# Nanobody replacements against the acetolactate synthase small subunit

The target was the small, regulatory subunit of acetolactate synthase from *Tamilnaduibacter salinus*, or possibly one domain of it. The binder was a 116-residue nanobody, numbered here sequentially along its chain, as is the target.

Target: MTEFGHQHRFHCIMQDEPAAMERLCQVVRVRGFRLEALAMGRDAGRLTLAFTATGQRSPAMLQSQLEKLISVESVTCAPPESARQTA

Starting nanobody: EVQLVESGGGLVQAGGSLRLFCAASGFTIGSYDIAWLRQAPGKRREWVALIDTGGGATYADSVKDRFTISRDNAKNTVSLQMNSLKPEDTAIYFCARTVGRLASLWGQGTQVTVSS

A model of the two together, with the target as the first chain:
């Protein structure tokens, strides 16, 4: 693991509740990750969040912590090898 | 040993009512925000209701105005009153002990079946 760690891409589906995005961001920060990018959309009464976070700790640990949020329905983490790829 | 145990599930006709209970042992339930979640076969788990330590309640849109969460700290329980039940409310219902919306302990669940 490098000094700053790798960028990790996450996709999260949450129930659309007040402060849902803010709670997700708090978990990311408290667990020692820095948010580099975040996109939020709404689809069929759910929030979809795609975000990139960097840190020195395990992305699997962050995923596990995000899954403990009661409004989170799913979290997936993409491999870090495509940090420089563009759409 | 800390536990949450759900009870009160069963079979009920659509339009009917049912009351679920979440009982804590090994800790004081009044010291935590308590949530109810549910999961139907083949679907993602979803949050339903939460009651904070001050008695403030929040609800998912799908159950708002039909479900009421309350706490009884003297009995070390939280309950979920479910009115106007619909077949889509059929699920296993779980209670969870939370801090800051993060669940730290779950119960085993209780089945609720709403027949049409």
């Amino acid at each position: 693991m490098t000094e700053f760690g790798h960028q990790h891409r996450f996709h999260c589906i949450m129930q659309d509740e007040p402060a849902a995005m803010e709670r997700l961001c708090q978990v990311v920060r408290v667990r020692g990750f820095r948010l580099e990018a975040l996109a939020m959309g709404r689809d069929a009464g759910r929030l979809t969040l795609a975000f990139t976070a960097t840190g020195q700790r395990s992305p699997a640990m962050l995923q596990s912590q995000l899954e403990k949020l009661i409004s989170v329905e799913s979290v997936t983490c993409a491999p870090p090898e495509s940090a420089r790829q563009t759409a | 040993e800390v536990q949450l145990v759900e009870s009160g599930g069963g079979l009920v006709q659509a339009g009917g009512s049912l009351r679920l209970f979440c009982a804590a042992s090994g800790f004081t339930i009044g010291s935590y925000d308590i949530a109810w979640l549910r999961q139907a076969p083949g679907k993602r788990r979803e949050w339903v209701a939460l009651i904070d330590t001050g008695g403030g309640a929040t609800y998912a849109d799908s159950v708002k105005d039909r479900f009421t969460i309350s706490r009884d700290n003297a009995k070390n329980t939280v309950s979920l009153q479910m009115n106007s039940l619909k077949p889509e409310d059929t699920a296993i219902y779980f209670c969870a002990r939370t801090v800051g919306r993060l669940a730290s302990l779950w119960g085993q669940g209780t089945q609720v079946t709403v027949s049409s």

The site included the target's Gln15–Pro18 and Leu69–Ser71 loops, the helical residues Arg23, Val27 and Lys68, and Glu73 on a strand. In the starting design, the binder's CDR3 formed backbone hydrogen bonds with Lys68 and Ile70, while its framework residue Trp47 lay against Gln15 and Ile70. All structures and changes in binding described here were predicted, and none was measured.

## Asp33Arg/Thr98Leu

This variant was predicted to bind worse than the starting design. The binder's Asp33, in CDR1, had made no lasting contact, and Thr98, in CDR3, had only grazed the target's Ile70. The variant could not be placed reliably, so neither replacement could be blamed individually. The starting design remained the working design.

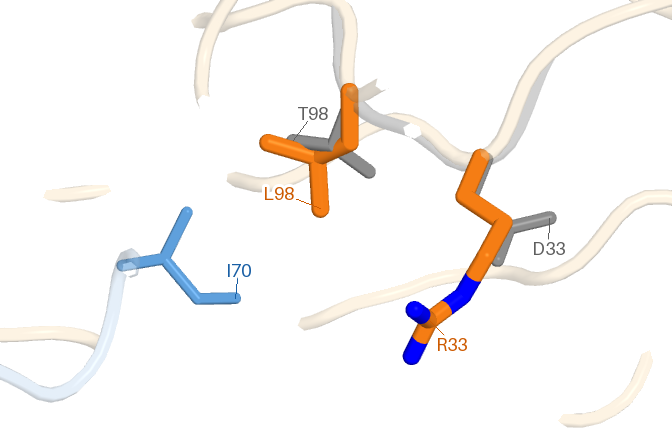
Asp33Arg/Thr98Leu laid onto the earlier pose near Ile70, with old side chains gray, new ones orange and target residues blue. In every panel, a dashed line is a polar contact in that particular model; the text follows the consensus of the predictions, so the two can differ.

## Gly100Asp/Arg101Tyr/Leu102Val

These CDR3 replacements were computed to be favorable, and the variant became the working design. The binder's Arg101 had rested against the target's Arg23, bringing like charges together. Tyr101 kept the packing on Arg23 and Ile70 and the backbone hydrogen bond to Ile70, and it also reached Glu17.

Asp100 lightly touched the target's Arg23 and Leu69. Val102 still packed on Leu69 but lost leucine's contacts with Val27 and Lys68. Relief of charge repulsion was a plausible reason for the gain, although no replacement was isolated.

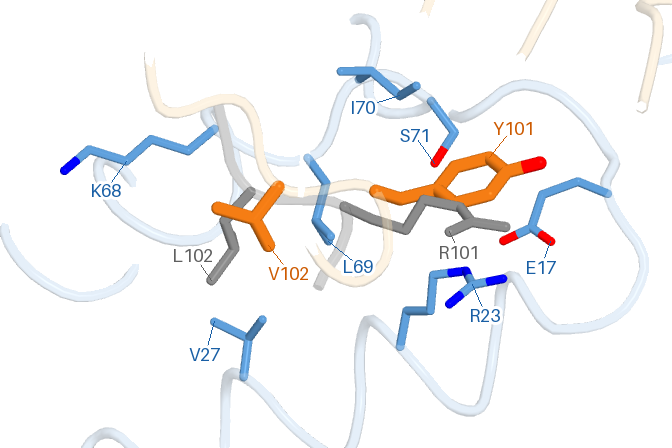
Arg101Tyr and Leu102Val with the target's Glu17, Arg23, Val27 and Lys68–Ser71.

## Thr98Arg/Asp100Leu/Ala103Ser

The modelled interface deteriorated sharply, and the working design was kept. In CDR3, Thr98 and Asp100 had touched the target only lightly, while Ala103 had made a backbone hydrogen bond to the target's Lys68. No dependable pose emerged for the variant. Adding a positive charge and removing a negative one may have suited a surface bearing Arg23 and Lys68 poorly.

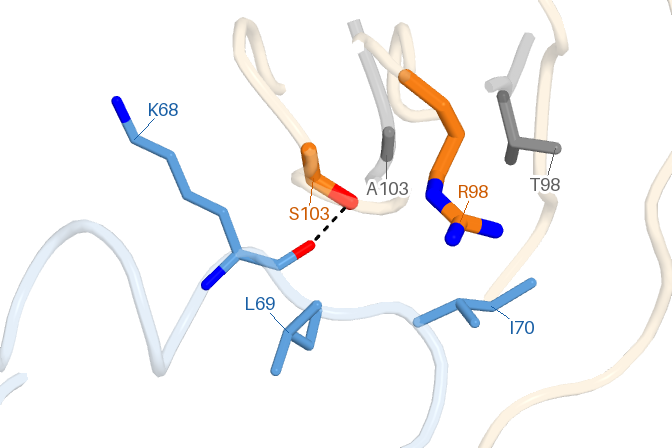
Ala103Ser and Thr98Arg beside the target's Lys68, Leu69 and Ile70.

## Tyr101Gly

With glycine at this CDR3 position, the nanobody was predicted to bind worse, and the replacement was not adopted. The backbone hydrogen bond to the target's Ile70 survived, but the ring's packing on Glu17, Arg23 and Ile70 was gone. The binder's Ala35 now packed on Ile70, which apparently did not compensate in this background.

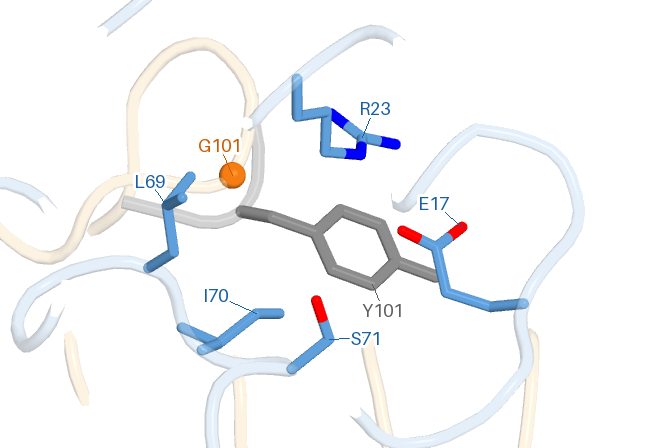
Tyr101Gly with the target's Glu17, Arg23 and Leu69–Ser71.

## Asp33Arg/Leu50Ile

The modelled interface improved, and both replacements were carried forward. In CDR2, Ile50 packed on the target's Ile70, which leucine had only brushed, and the binder's Trp47 gained a hydrogen bond to Ser71. Isoleucine branches closer to the backbone and may have fitted this hydrophobic spot more snugly.

Arg33, in CDR1, came near the target's Arg23, a like-charge pairing that did not explain the gain. Its share of the result was unclear.

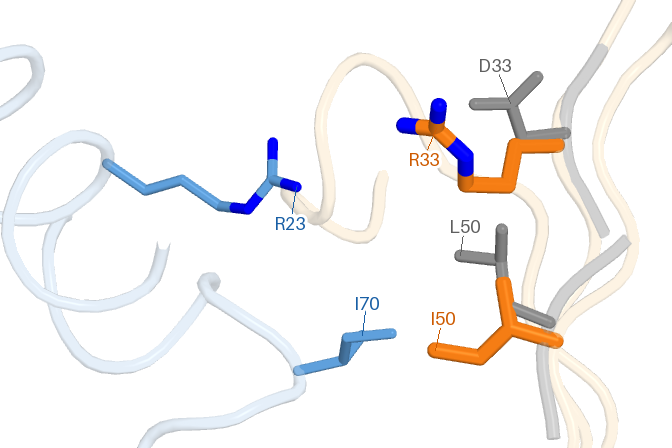
Leu50Ile and Asp33Arg near the target's Arg23 and Ile70.

## Ile50Thr/Asp100Leu/Tyr101Ile

This combination was computed to be strongly unfavorable and was dropped. It put a polar side chain where the binder's Ile50 had packed on the target's Ile70, removed the acid near Arg23, and exchanged the ring at 101 for a branched aliphatic group. Any of these could have mattered, and the pose was too uncertain to distinguish them.

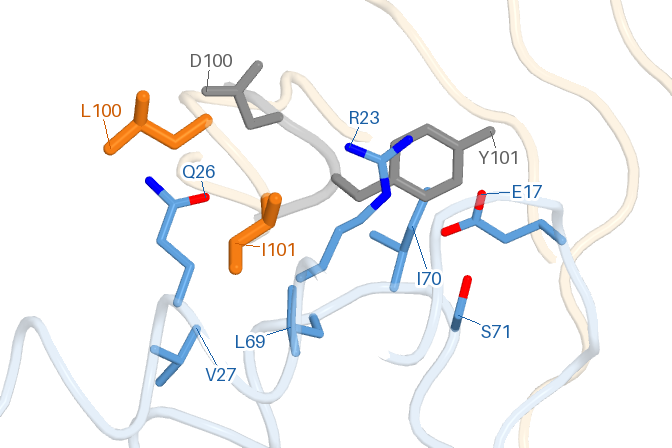
Tyr101Ile and Asp100Leu laid onto the earlier pose, near the target's Glu17, Arg23, Gln26, Val27 and Leu69–Ser71.

## Ala35Leu/Tyr101His/Ala103Gln

The variant was predicted to bind much worse, leaving the working design unchanged. The binder's Ala35, in CDR1, had sat at the edge of the target's Ile70, while Tyr101 and Ala103 had supplied backbone hydrogen bonds to Ile70 and Lys68. Enlarging both alanines may have caused crowding, but there was no trustworthy pose to confirm this or to judge the histidine.

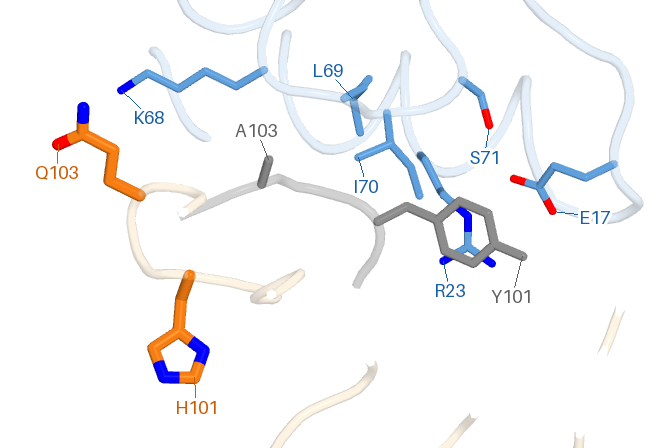
Tyr101His and Ala103Gln laid onto the earlier pose, near the target's Glu17, Arg23 and Lys68–Ser71.

## Arg33Lys/Tyr101Leu

Here the modelled interface deteriorated greatly, and the pair was discarded. Lysine preserved the positive charge that the binder's Arg33 had held near the target's Arg23. Leucine lacked the flat ring and hydroxyl of Tyr101, which had covered Glu17, Arg23 and Ile70. With the variant's placement unresolved, the two effects could not be separated.

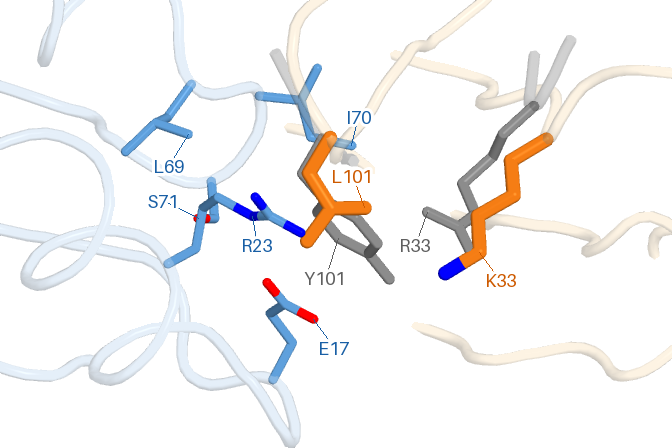
Tyr101Leu and Arg33Lys with the target's Glu17, Arg23 and Leu69–Ser71.

## Tyr101Pro/Val102Ile/Ala103Leu

Replacing these consecutive CDR3 residues was computed to be very unfavorable, so the working design stood. The stretch had hydrogen-bonded to the target's backbone at Ile70 and Lys68, with Val102 packing on Lys68 and Leu69. No credible pose was found afterward. Proline restricts the backbone and has no amide hydrogen, making it a reasonable suspect, though the larger neighbors may have contributed.

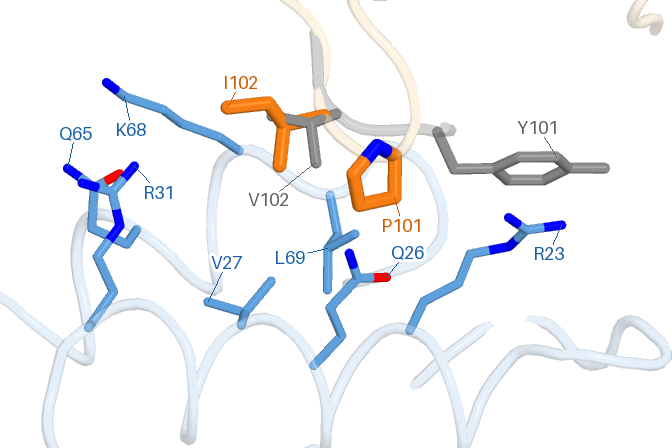
Tyr101Pro and Val102Ile laid onto the earlier pose, near the target's Arg23, Gln26, Val27, Arg31, Gln65, Lys68 and Leu69.

## Tyr101Gly with Arg33 and Ile50 present

In this background the replacement was predicted to bind better, and it entered the working design. As before, Gly101 kept the backbone hydrogen bond to the target's Ile70 and gave up the ring's packing. This time the binder's Arg33 formed a salt bridge with Glu17, and Trp47 packed on Asp16. The gain came despite the loss of Ile50's packing on Ile70 and Ala103's hydrogen bond to Lys68.

Removing the ring probably opened access to Glu17 for Arg33. When the same replacement was tried earlier, position 33 held aspartate, which could not have formed that bridge.

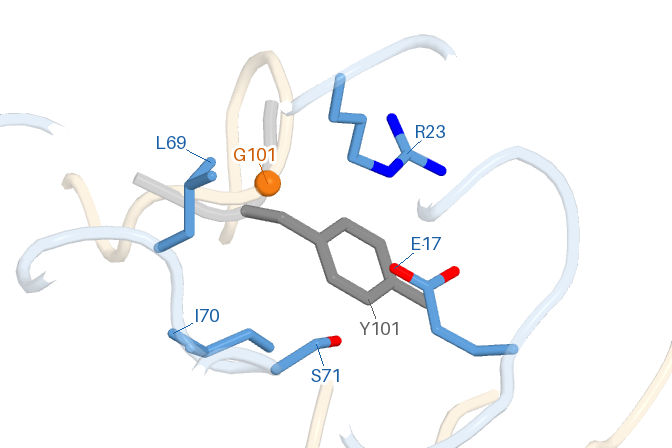
Tyr101Gly among the target's Glu17, Arg23 and Leu69–Ser71.

## Arg33Lys

On its own, this CDR1 replacement was computed to be highly unfavorable, and arginine was retained. Arg33 had bridged to the target's Glu17 while lying close to Arg23, whereas the lysine variant had no well-defined pose. Positive charge alone appeared insufficient. Arginine's longer reach and flat guanidinium group, which offers several hydrogen-bond donors, may have been needed.

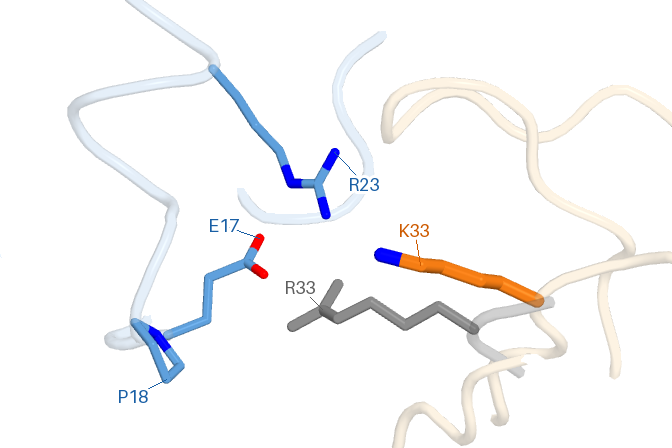
Arg33Lys near the target's Glu17, Pro18 and Arg23.

## Val102Met

The modelled interface improved with methionine, which was carried forward. Val102, in CDR3, had packed on the target's Lys68 and Leu69. Met102 kept both contacts and extended to Val27, as the original leucine had. A long, flexible, nonpolar side chain probably covered this patch more fully than the short valine could.

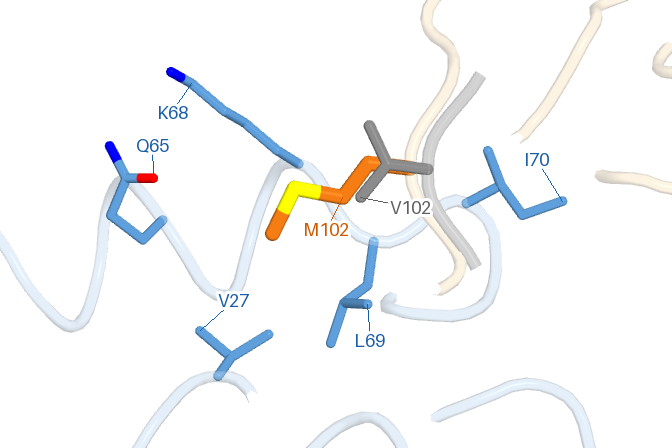
Val102Met with the target's Val27, Gln65 and Lys68–Ile70.

## Ile50Val

Shortening this CDR2 residue gave a variant predicted to bind far worse, and isoleucine stayed. Ile50 had lightly touched the target's Glu17 and Ile70, while Val50 touched only Ile70.

Other contacts shifted too. The binder's Thr58 left Pro18, and Leu37 packed on Ile70. Its Arg44 exchanged a salt bridge with Glu73 for a hydrogen bond to that residue's backbone and packing on Ser74. The slight local change did not explain so large a loss, but these shifts suggested that the nanobody had settled differently.

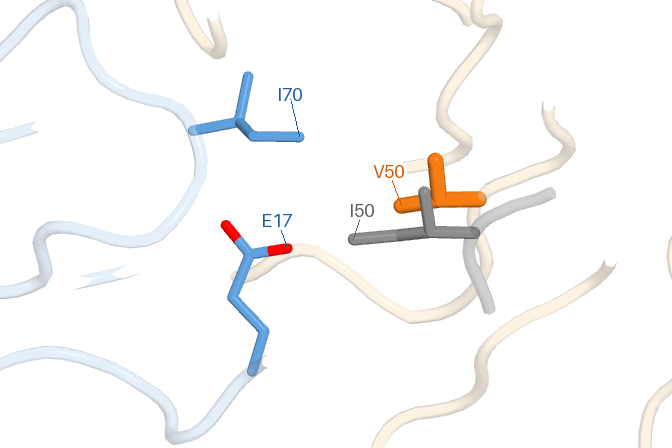
Ile50Val beside the target's Glu17 and Ile70.

## Ala35Asn

Asparagine at this CDR1 position was computed to be markedly unfavorable and was not kept. Ala35 had just reached the target's Ile70, and the variant could not be positioned with confidence. A larger, polar amide may have been hard to accommodate beside that hydrophobic side chain.

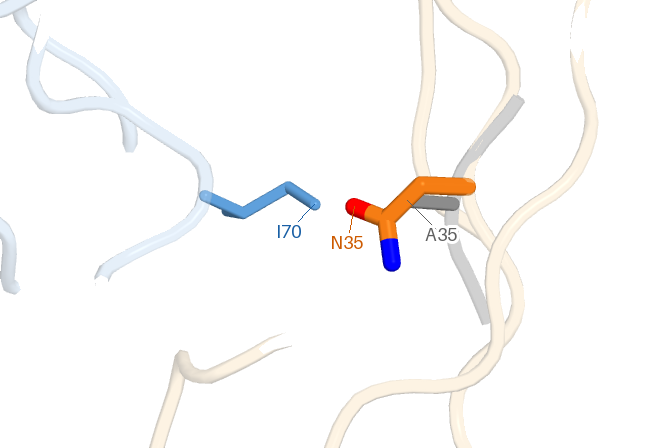
Ala35Asn next to the target's Ile70.

## Gly101Pro

The modelled interface deteriorated severely, so glycine remained. Gly101 had joined CDR3 to the target's Ile70 through a backbone hydrogen bond, as arginine and tyrosine had before it. The proline variant yielded no reliable pose. Its ring probably interfered with that pairing, by removing the amide hydrogen or constraining the loop.

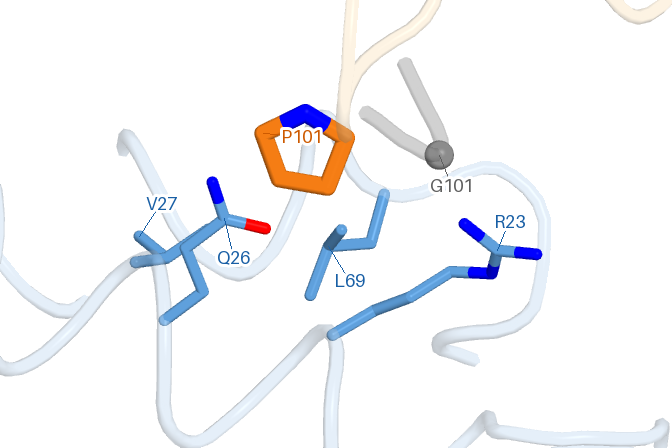
Gly101Pro near the target's Arg23, Gln26, Val27 and Leu69.

## Arg33Asn/Ala35Ser

With these CDR1 replacements the nanobody was predicted to bind much worse, and neither was adopted. Short, neutral asparagine could not reproduce Arg33's salt bridge to the target's Glu17, and serine added a hydroxyl where Ala35 had bordered Ile70. Loss of the bridge was a likely cause, but the pose was uncertain and serine was not tested alone.

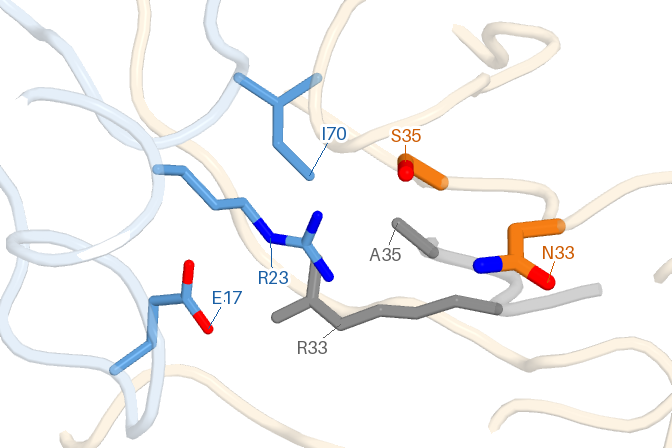
Arg33Asn/Ala35Ser with the target's Glu17, Arg23 and Ile70.

## Ala35Met

This replacement was computed to be strongly unfavorable, and the working design kept alanine. Its light CDR1 contact with the target's Ile70 gave way to an unresolved pose. Since nonpolar methionine fared badly, as polar asparagine had, limited room seemed a better explanation than polarity alone.

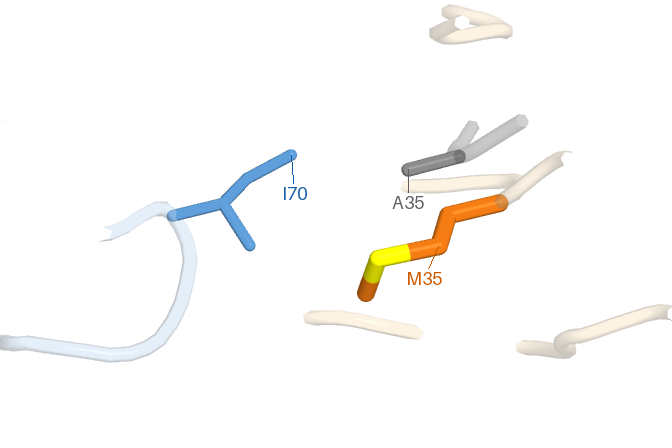
Ala35Met next to the target's Ile70.

## Final design

The best design overall was the Val102Met variant, which differed from the start by Asp33Arg/Leu50Ile/Gly100Asp/Arg101Gly/Leu102Met. It was predicted to bind far better than the starting nanobody, with moderate confidence in its modelled interface.

Final nanobody: EVQLVESGGGLVQAGGSLRLFCAASGFTIGSYRIAWLRQAPGKRREWVAIIDTGGGATYADSVKDRFTISRDNAKNTVSLQMNSLKPEDTAIYFCARTVDGMASLWGQGTQVTVSS

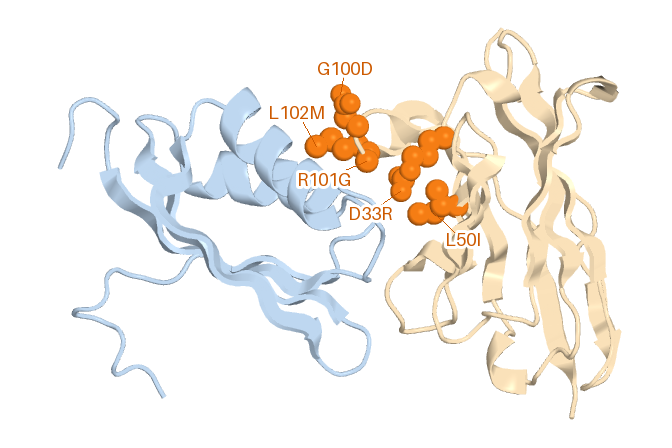
The final complex, with the target pale blue, the binder pale orange and side chains that differ from the start as orange spheres.

## What the predictions favored at this site

The predictions favored a binder organized around the target's Ile70, with Trp47 and Thr98 packing on it and residue 101 pairing with its backbone. Trp47 also covered the target's Gln15–Glu17 and hydrogen-bonded to Gln15 and Ser71. At the edges, the binder's Thr58 packed on Glu17 and Pro18, and Arg44 bridged to Glu73. Positions 44, 47 and 58 were never varied.

The preferred side chains were arginine at 33 to pair with the target's Glu17, isoleucine at 50, and a long nonpolar residue such as methionine at 102 to cover Val27, Lys68 and Leu69. Glycine was favored at 101 only once Arg33 and Ile50 were present, and tyrosine did better before that. Asp100 was retained but never assessed alone.

The predictions argued against lysine at 33, shortening Ile50, proline at 101 and enlarging Ala35. Positions 35 and 50 barely met the target yet were highly sensitive, so light contact was a poor guide to which residues could safely be replaced.